# Editing a nanobody against a Chloroflexota ferredoxin

The target was the ferredoxin subunit of a non-heme iron oxygenase from Chloroflexota, possibly a single domain of it. The site lay along several β-strands and the loops beside them, and the binder was a 126-residue nanobody.

Target sequence: MSDFRTIATTEQLPPGERIVVTVDENYIAVFNVGGTIYAIEDACTHDDGPLAEGMLIEDADNPKIECDRHGATFELKTGKPTFPAVVPIKRYPVRIEGNTIQIDVQSPY

Starting nanobody: QVQLQESGGGLVQAGGSLTLSCAVSGLTFSTYNMGWFRQAPGKEREFVAAILWIGGRTYYTDSVKGRFTISRDNAKNTVFLQMNSLKPEDTAVYYCAAGKDSIYSSNGLVLIDGYWGQGTQVTVSS

Modelled complex:
Amino acid sequence: MSDFRTIATTEQLPPGERIVVTVDENYIAVFNVGGTIYAIEDACTHDDGPLAEGMLIEDADNPKIECDRHGATFELKTGKPTFPAVVPIKRYPVRIEGNTIQIDVQSPY
Amino acid sequence: QVQLQESGGGLVQAGGSLTLSCAVSGLTFSTYNMGWFRQAPGKEREFVAAILWIGGRTYYTDSVKGRFTISRDNAKNTVFLQMNSLKPEDTAVYYCAAGKDSIYSSNGLVLIDGYWGQGTQVTVSS
Repeated sequence: MSDFRTIATTEQLPPGERIVVTVDENYIAVFNVGGTIYAIEDACTHDDGPLAEGMLIEDADNPKIECDRHGATFELKTGKPTFPAVVPIKRYPVRIEGNTIQIDVQSPY
Repeated sequence: QVQLQESGGGLVQAGGSLTLSCAVSGLTFSTYNMGWFRQAPGKEREFVAAILWIGGRTYYTDSVKGRFTISRDNAKNTVFLQMNSLKPEDTAVYYCAAGKDSIYSSNGLVLIDGYWGQGTQVTVSS
């Protein structure tokens, strides 16, 4: 069952910005990349470091976040890692309703 | 009843140190995010420091990084703010706050459904 919950307003996450939310015992990094919202687990699968503190690699078609500890990258669309990470990150379904940003914390993919 | 009681404020000379404490009752402390905020006369309350319950992550506003340290003792239901190298611009009422959920951004920390203490005065003389 999907269970979308409001985690922030669009004012709290303008384009080019990121936030970290705690929801139901989860750290979730939420990125606004050119108007598209991505929500991911805020923990590098290699070393558990907070991914929101890393560098965003803005590829027009394939934005990635680089972990600032050992340089693993993760595709925001797919969760696909690069070495030294081997496990994809969790992503969360995102929905915008009015001025709210919602995620389904119970349906990571 | 949830209660947050700050202590440890006072008058100190610039360059000095103070430790603030906040004793918390009426909630399951170990599952709450804790924060310190401050309000100078005529200014809005601003974020100072936070310690989150999951993994113990800490955040600080830029003006206090390297000088202030937040910590918590879950056995004592207490959060602390160690303030070193104090400056006159640190003069404010300091508030302890607790929340189950939070949003951290470039604008600081927002606590969801937060509980607040009454505040303790810190005055730093030049």

All structures and effects on binding here came from computational prediction, not from measurement. Numbering is sequential along each chain and follows no antibody scheme.

At the start, the nanobody's CDR3 ran alongside the target strand from I19 to T22. Binder S102 and Y104 hydrogen-bonded to the strand's backbone, while binder I103 rested on target A8, I19 and V21. CDR2 covered target E25 and Y27 and reached D42 and P50.

## 1. N107R

The CDR3 edit N107R ranked far better than the starting design. The asparagine had made no steady contact, whereas the arginine formed a salt bridge with target E17 and a hydrogen bond to the backbone of target Q12. Its length and positive charge probably let it reach these partners. Although a hydrogen bond from binder S102 to target T22 was lost, this variant became the current lead.

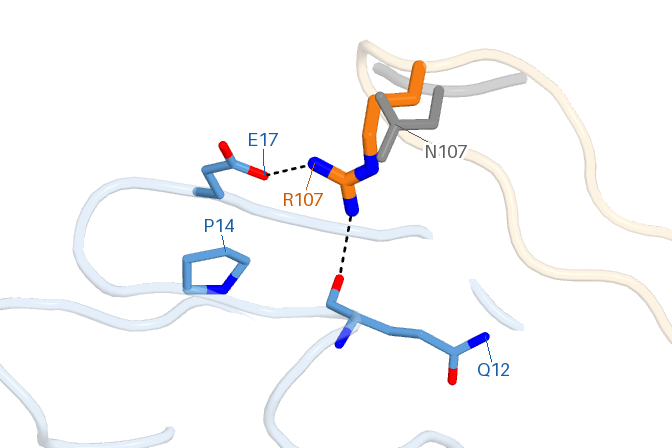
N107R beside target Q12, P14 and E17, with the old side chain in gray, the new one in orange and target residues in blue. Dashes in these pictures mark polar contacts in a single prediction; the description keeps to bonds found in a majority of the models.

## 2. D101E

With D101E in CDR3, predicted binding was reduced. The aspartate had only grazed target T22, and the longer glutamate brought its negative charge close to target D24. Repulsion may have contributed. The current lead kept D101.

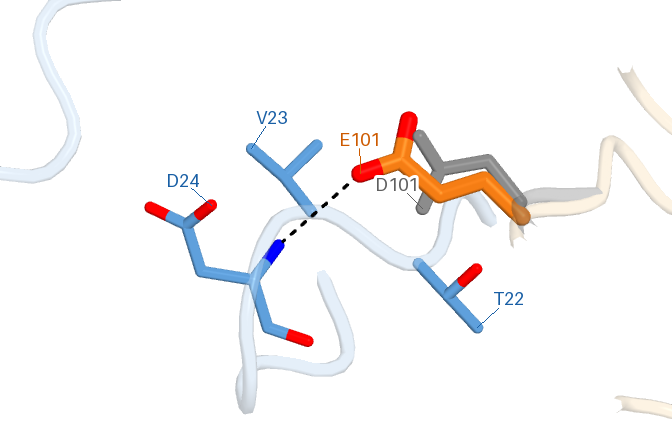
D101E with target T22, V23 and D24.

## 3. S102T

S102T, also in CDR3, improved predicted binding. Threonine kept the serine's backbone hydrogen bonding with target T22 and restored the bond that had disappeared with N107R. It carries the same hydroxyl on a β-branched side chain, which favors an extended backbone and may have steadied the pairing. The edit joined N107R in the current lead.

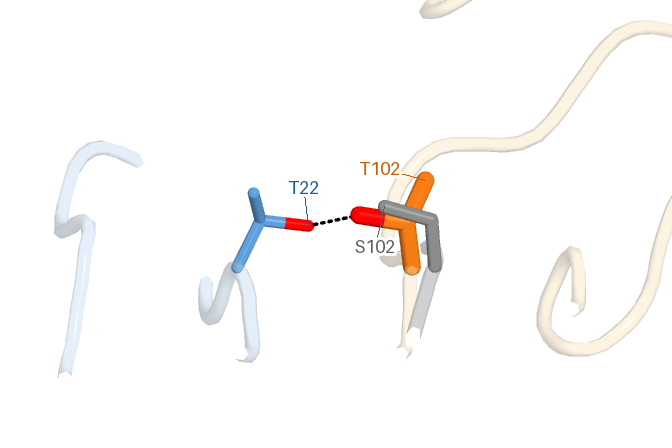
S102T next to target T22.

## 4. D101S

D101S ranked far worse. In the current lead, binder D101 lay against target T22 and hydrogen-bonded to the backbone of target D24. With serine, the complex could not be modelled confidently. Removing a negative charge near D24 was evidently no benefit in itself, and the edit was dropped.

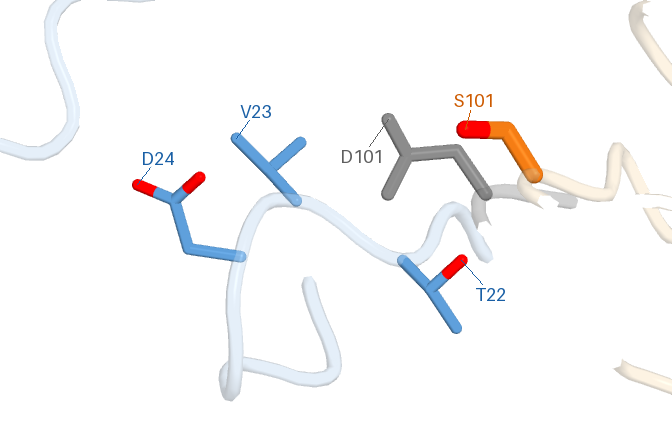
D101S near target T22, V23 and D24.

## 5. Y104S

Replacing the CDR3 tyrosine through Y104S gave much lower predicted affinity. Y104 had paired with target V20 backbone to backbone, and the serine variant had no reliable placement. Serine has the same backbone groups, so the tyrosine side chain presumably mattered in a way its contacts did not reveal. Y104 stayed.

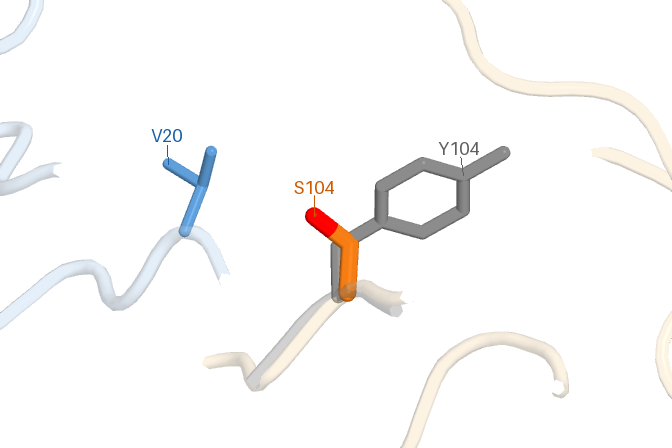
Y104S alongside target V20.

## 6. S105P

For S105P, one step further along CDR3, predicted binding fell sharply. The serine had just brushed target R18 and I19, and with proline the binding mode became uncertain. Proline restricts the backbone and lacks an amide hydrogen, so it may have distorted the neighboring strand pairing. The current lead was unchanged.

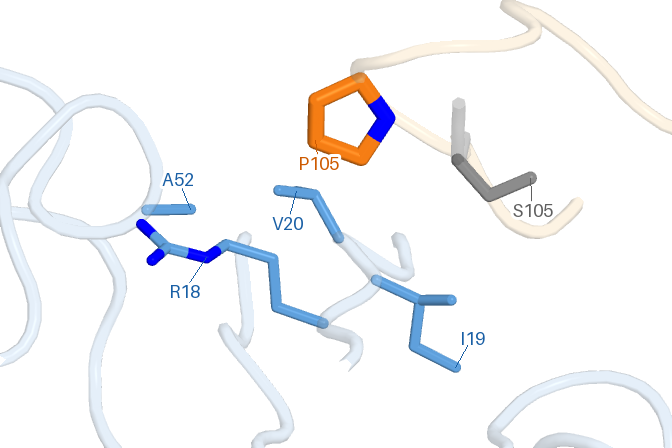
S105P laid onto the earlier design's pose, with target R18, I19, V20 and A52.

## 7. D101L

D101L ranked well below the current lead. Leucine branches like aspartate but is nonpolar, so its side chain could not hydrogen-bond to the backbone of target D24. No dependable complex emerged, which suggested that a similar shape was not enough. The edit was discarded.

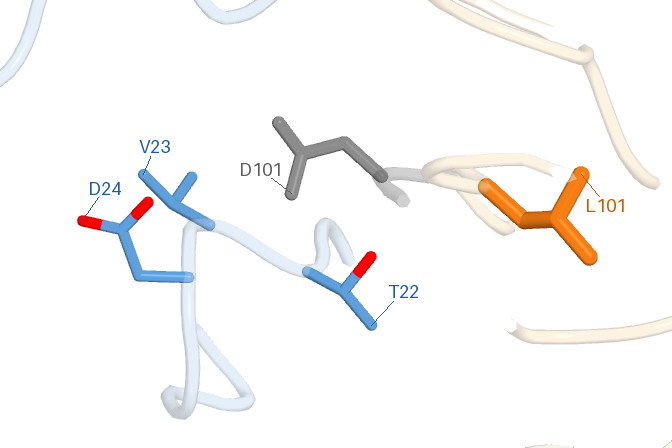
D101L placed on the earlier design's pose, among target T22, V23 and D24.

## 8. Y59W

The CDR2 edit Y59W lowered predicted affinity. The tyrosine had made only slight contact with target V20, while the larger tryptophan settled against it. Added hydrophobic contact often helps, so the contacts did not explain this result. Y59 was retained.

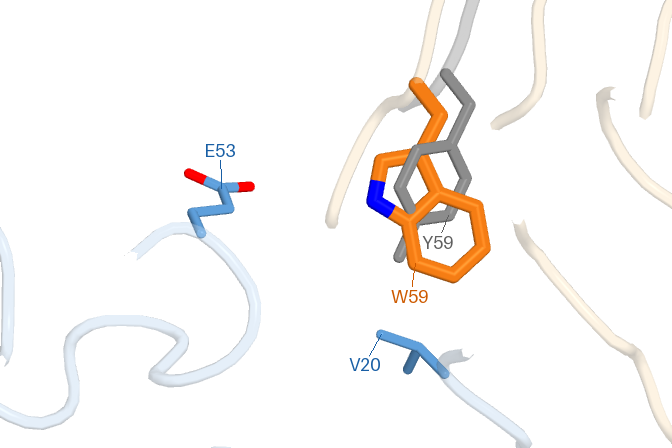
Y59W with target V20 and E53.

## 9. D101T

D101T greatly reduced predicted binding. Threonine only skimmed target T22 and lost the aspartate's hydrogen bond to the backbone of target D24. Binder S106 gained a hydrogen bond to target E17, but that apparently did not compensate. The variant was set aside.

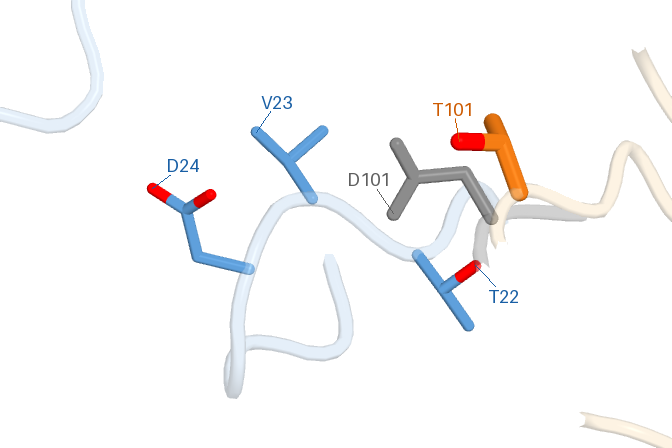
D101T beside target T22, V23 and D24.

## 10. L52K

L52K, in CDR2, ranked far worse. The leucine had packed against the ring of target Y27, and the lysine variant could not be positioned with confidence. Putting a charge into this nonpolar contact was probably costly, despite the acidic target residues in the region. L52 remained.

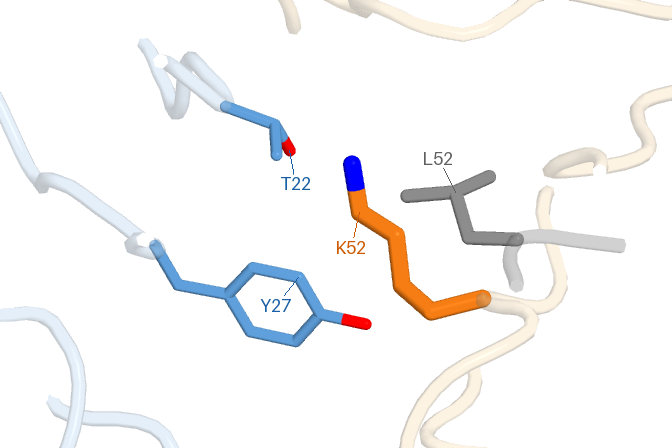
L52K near target T22 and Y27.

## 11. I54V

With I54V in CDR2, predicted affinity was higher. Like isoleucine, valine packed against target E25 and Y27 and kept a backbone hydrogen bond to Y27. The slightly smaller side chain may have fitted more comfortably, though the unchanged contacts offered no direct explanation. The current lead now carried I54V, S102T and N107R.

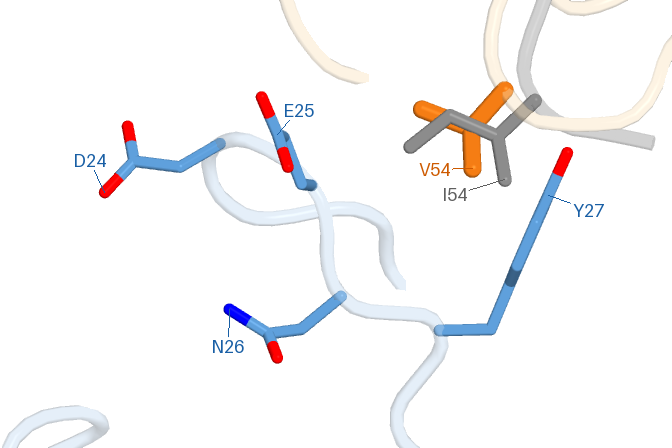
I54V with target D24, E25, N26 and Y27.

## 12. R57W

R57W, another CDR2 edit, cut predicted binding steeply. The arginine had lain against target Y27 while making a salt bridge with target D42 and a hydrogen bond to its backbone. Tryptophan offers a broad surface but no positive charge, and the prediction gave no trustworthy arrangement. Loss of the D42 anchor was a likely cause, and R57 was kept.

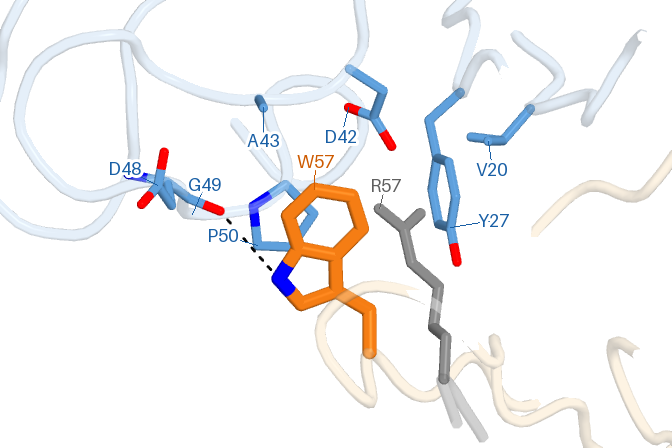
R57W among target V20, Y27, D42, A43, D48, G49 and P50.

## 13. D101M

D101M ranked worse. In the current lead, the aspartate now made only glancing contact with target T22, V23 and D24. The long, flexible methionine reached target I7 instead, but that hydrophobic contact brought no net gain. The edit was not carried forward.

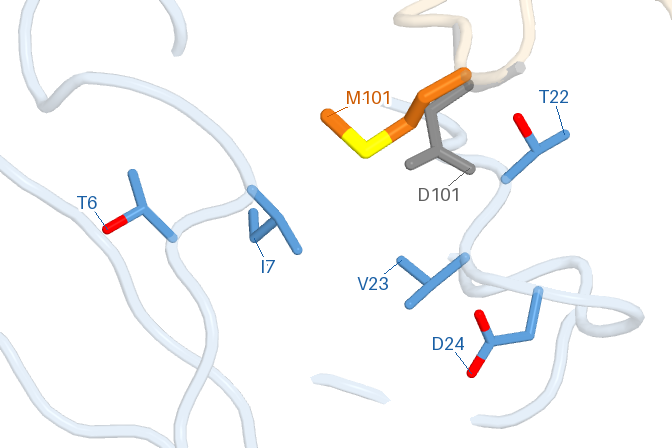
D101M with target T6, I7, T22, V23 and D24.

## 14. D101E

Tried again on the current lead, D101E reduced predicted binding. Glutamate brushed target T22, V23 and D24 just as aspartate had, but binder R107 lost its salt bridge with target E17. This hinted that position 101 could influence how the rest of CDR3 sat. The aspartate stayed.

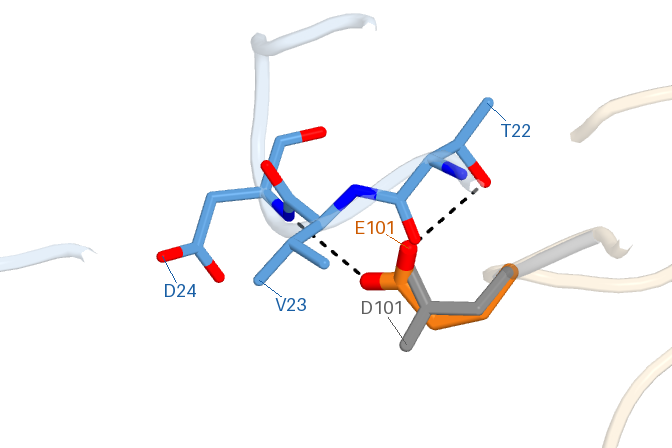
D101E next to target T22, V23 and D24.

## 15. T102F

T102F left predicted binding about unchanged. The threonine's hydrogen bonds with target T22 gave way to packing against target V20, V21, T22 and Y27. Binder Y104 also packed against V20 and binder S106 hydrogen-bonded to target E17, while R107 lost its salt bridge to E17. The gains and losses seemed to cancel, and the current lead kept T102.

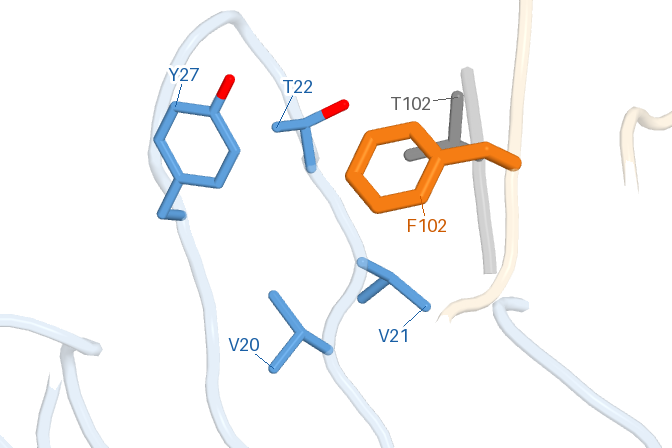
T102F with target V20, V21, T22 and Y27.

## 16. T102N

With T102N, predicted affinity was much lower. Threonine had hydrogen-bonded with target T22, whereas the asparagine variant yielded no convincing binding mode. Asparagine is polar, but it may have matched neither the geometry of a small hydroxyl side chain nor the packing of phenylalanine. It was rejected.

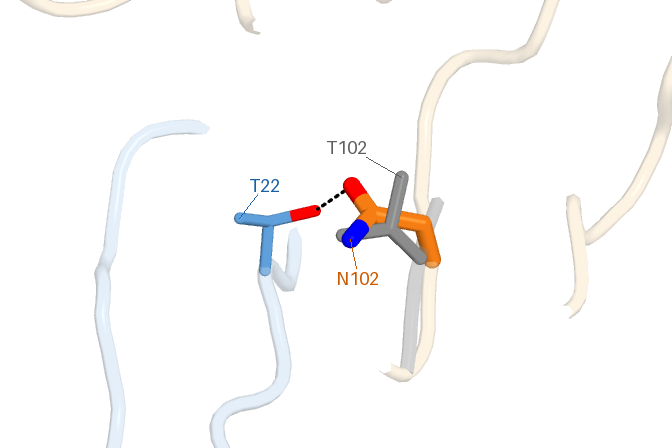
T102N beside target T22.

## 17. R57M

R57M ranked far below the current lead. Methionine resembles arginine's flexible stem but cannot replace its salt bridge and hydrogen bond with target D42. As with tryptophan, the placement was unreliable, which again pointed to the charged tip as the important part. R57 stayed in place.

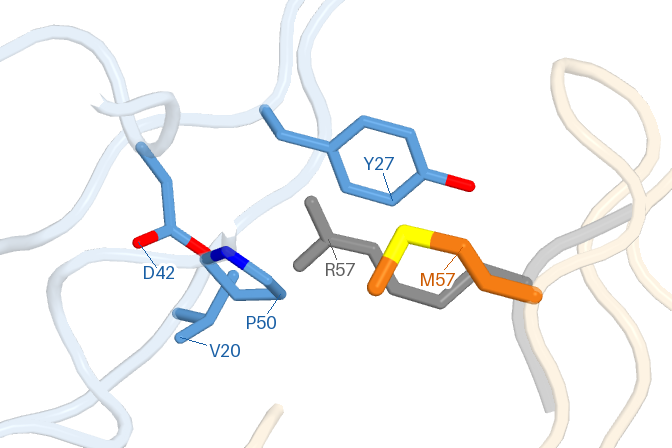
R57M laid onto the earlier design's pose, with target V20, Y27, D42 and P50.

## 18. Y104F

Y104F strongly reduced predicted binding. Phenylalanine, which lacks only the tyrosine hydroxyl, kept the backbone pairing with target V20. Elsewhere, binder D101 came close to the like-charged target D24. The hydroxyl may have helped shape CDR3, but no contact with the target accounted for its importance. The tyrosine was retained.

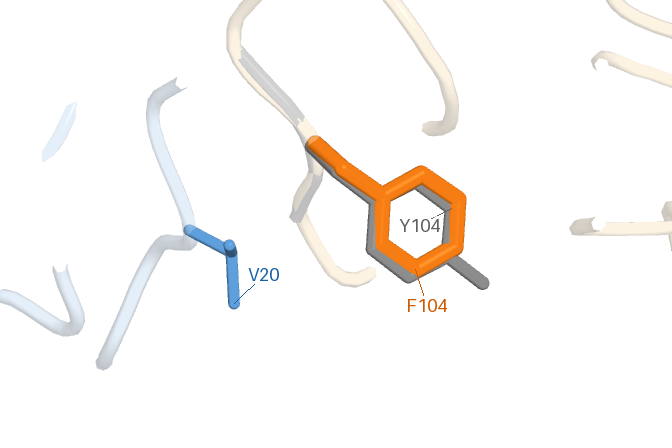
Y104F alongside target V20.

## 19. D101V

D101V ranked far worse. The aspartate had lightly touched target T22, V23 and D24, and with valine the complex was too uncertain to interpret. Small, large, polar and nonpolar replacements had all fared worse here, so aspartate may have supported the loop's shape more than its sparse contacts suggested. The edit was dropped.

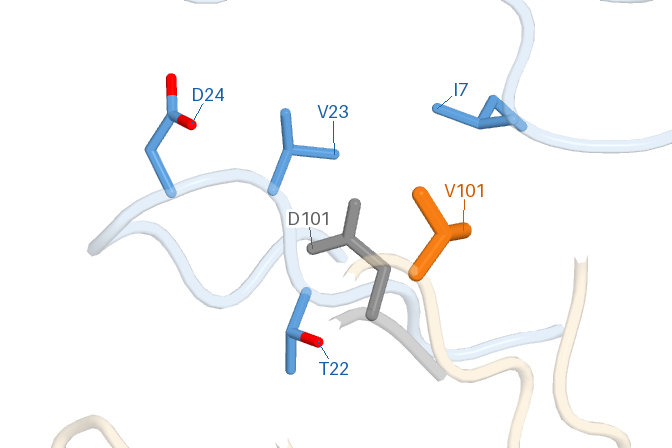
D101V near target I7, T22, V23 and D24.

## The resulting design

The best design combined N107R, S102T and I54V. It ranked far better than the start, and its interface was predicted with confidence.

Final nanobody: QVQLQESGGGLVQAGGSLTLSCAVSGLTFSTYNMGWFRQAPGKEREFVAAILWVGGRTYYTDSVKGRFTISRDNAKNTVFLQMNSLKPEDTAVYYCAAGKDTIYSSRGLVLIDGYWGQGTQVTVSS

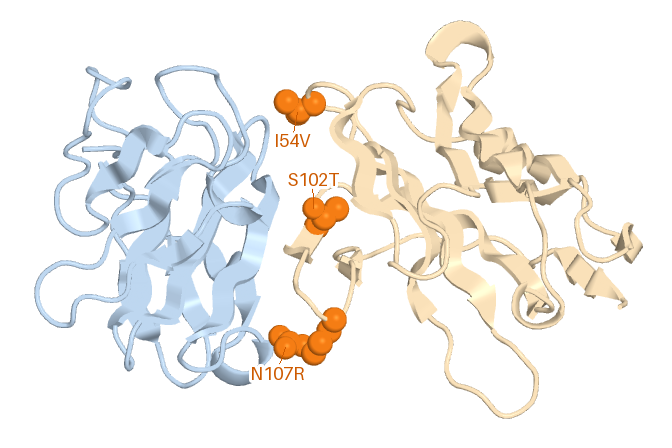
The whole final complex, with the target in pale blue, the binder in pale orange and the side chains that differ from the start as orange spheres.

## What this target wants from a binder

The predictions favored a CDR3 paired with the target strand at V20 and T22. Binder position 102 suited threonine, with phenylalanine an even trade, and position 104 preferred tyrosine over both serine and phenylalanine. Between them, I103 covered target A8, I19 and V21, though it was never varied.

They also favored arginines at binder positions 57 and 107, which met target D42 and E17 respectively. Around target Y27, the preference was for aliphatic side chains, with leucine at binder position 52 and valine at 54. The unvaried W53 rested on target E25.

The predictions argued against lysine at binder position 52, uncharged replacements at 57, tryptophan at 59, asparagine at 102, proline at 105 and every tested substitute for D101. Extra packing alone did not improve predicted binding, and even residues with little target contact could be costly to replace.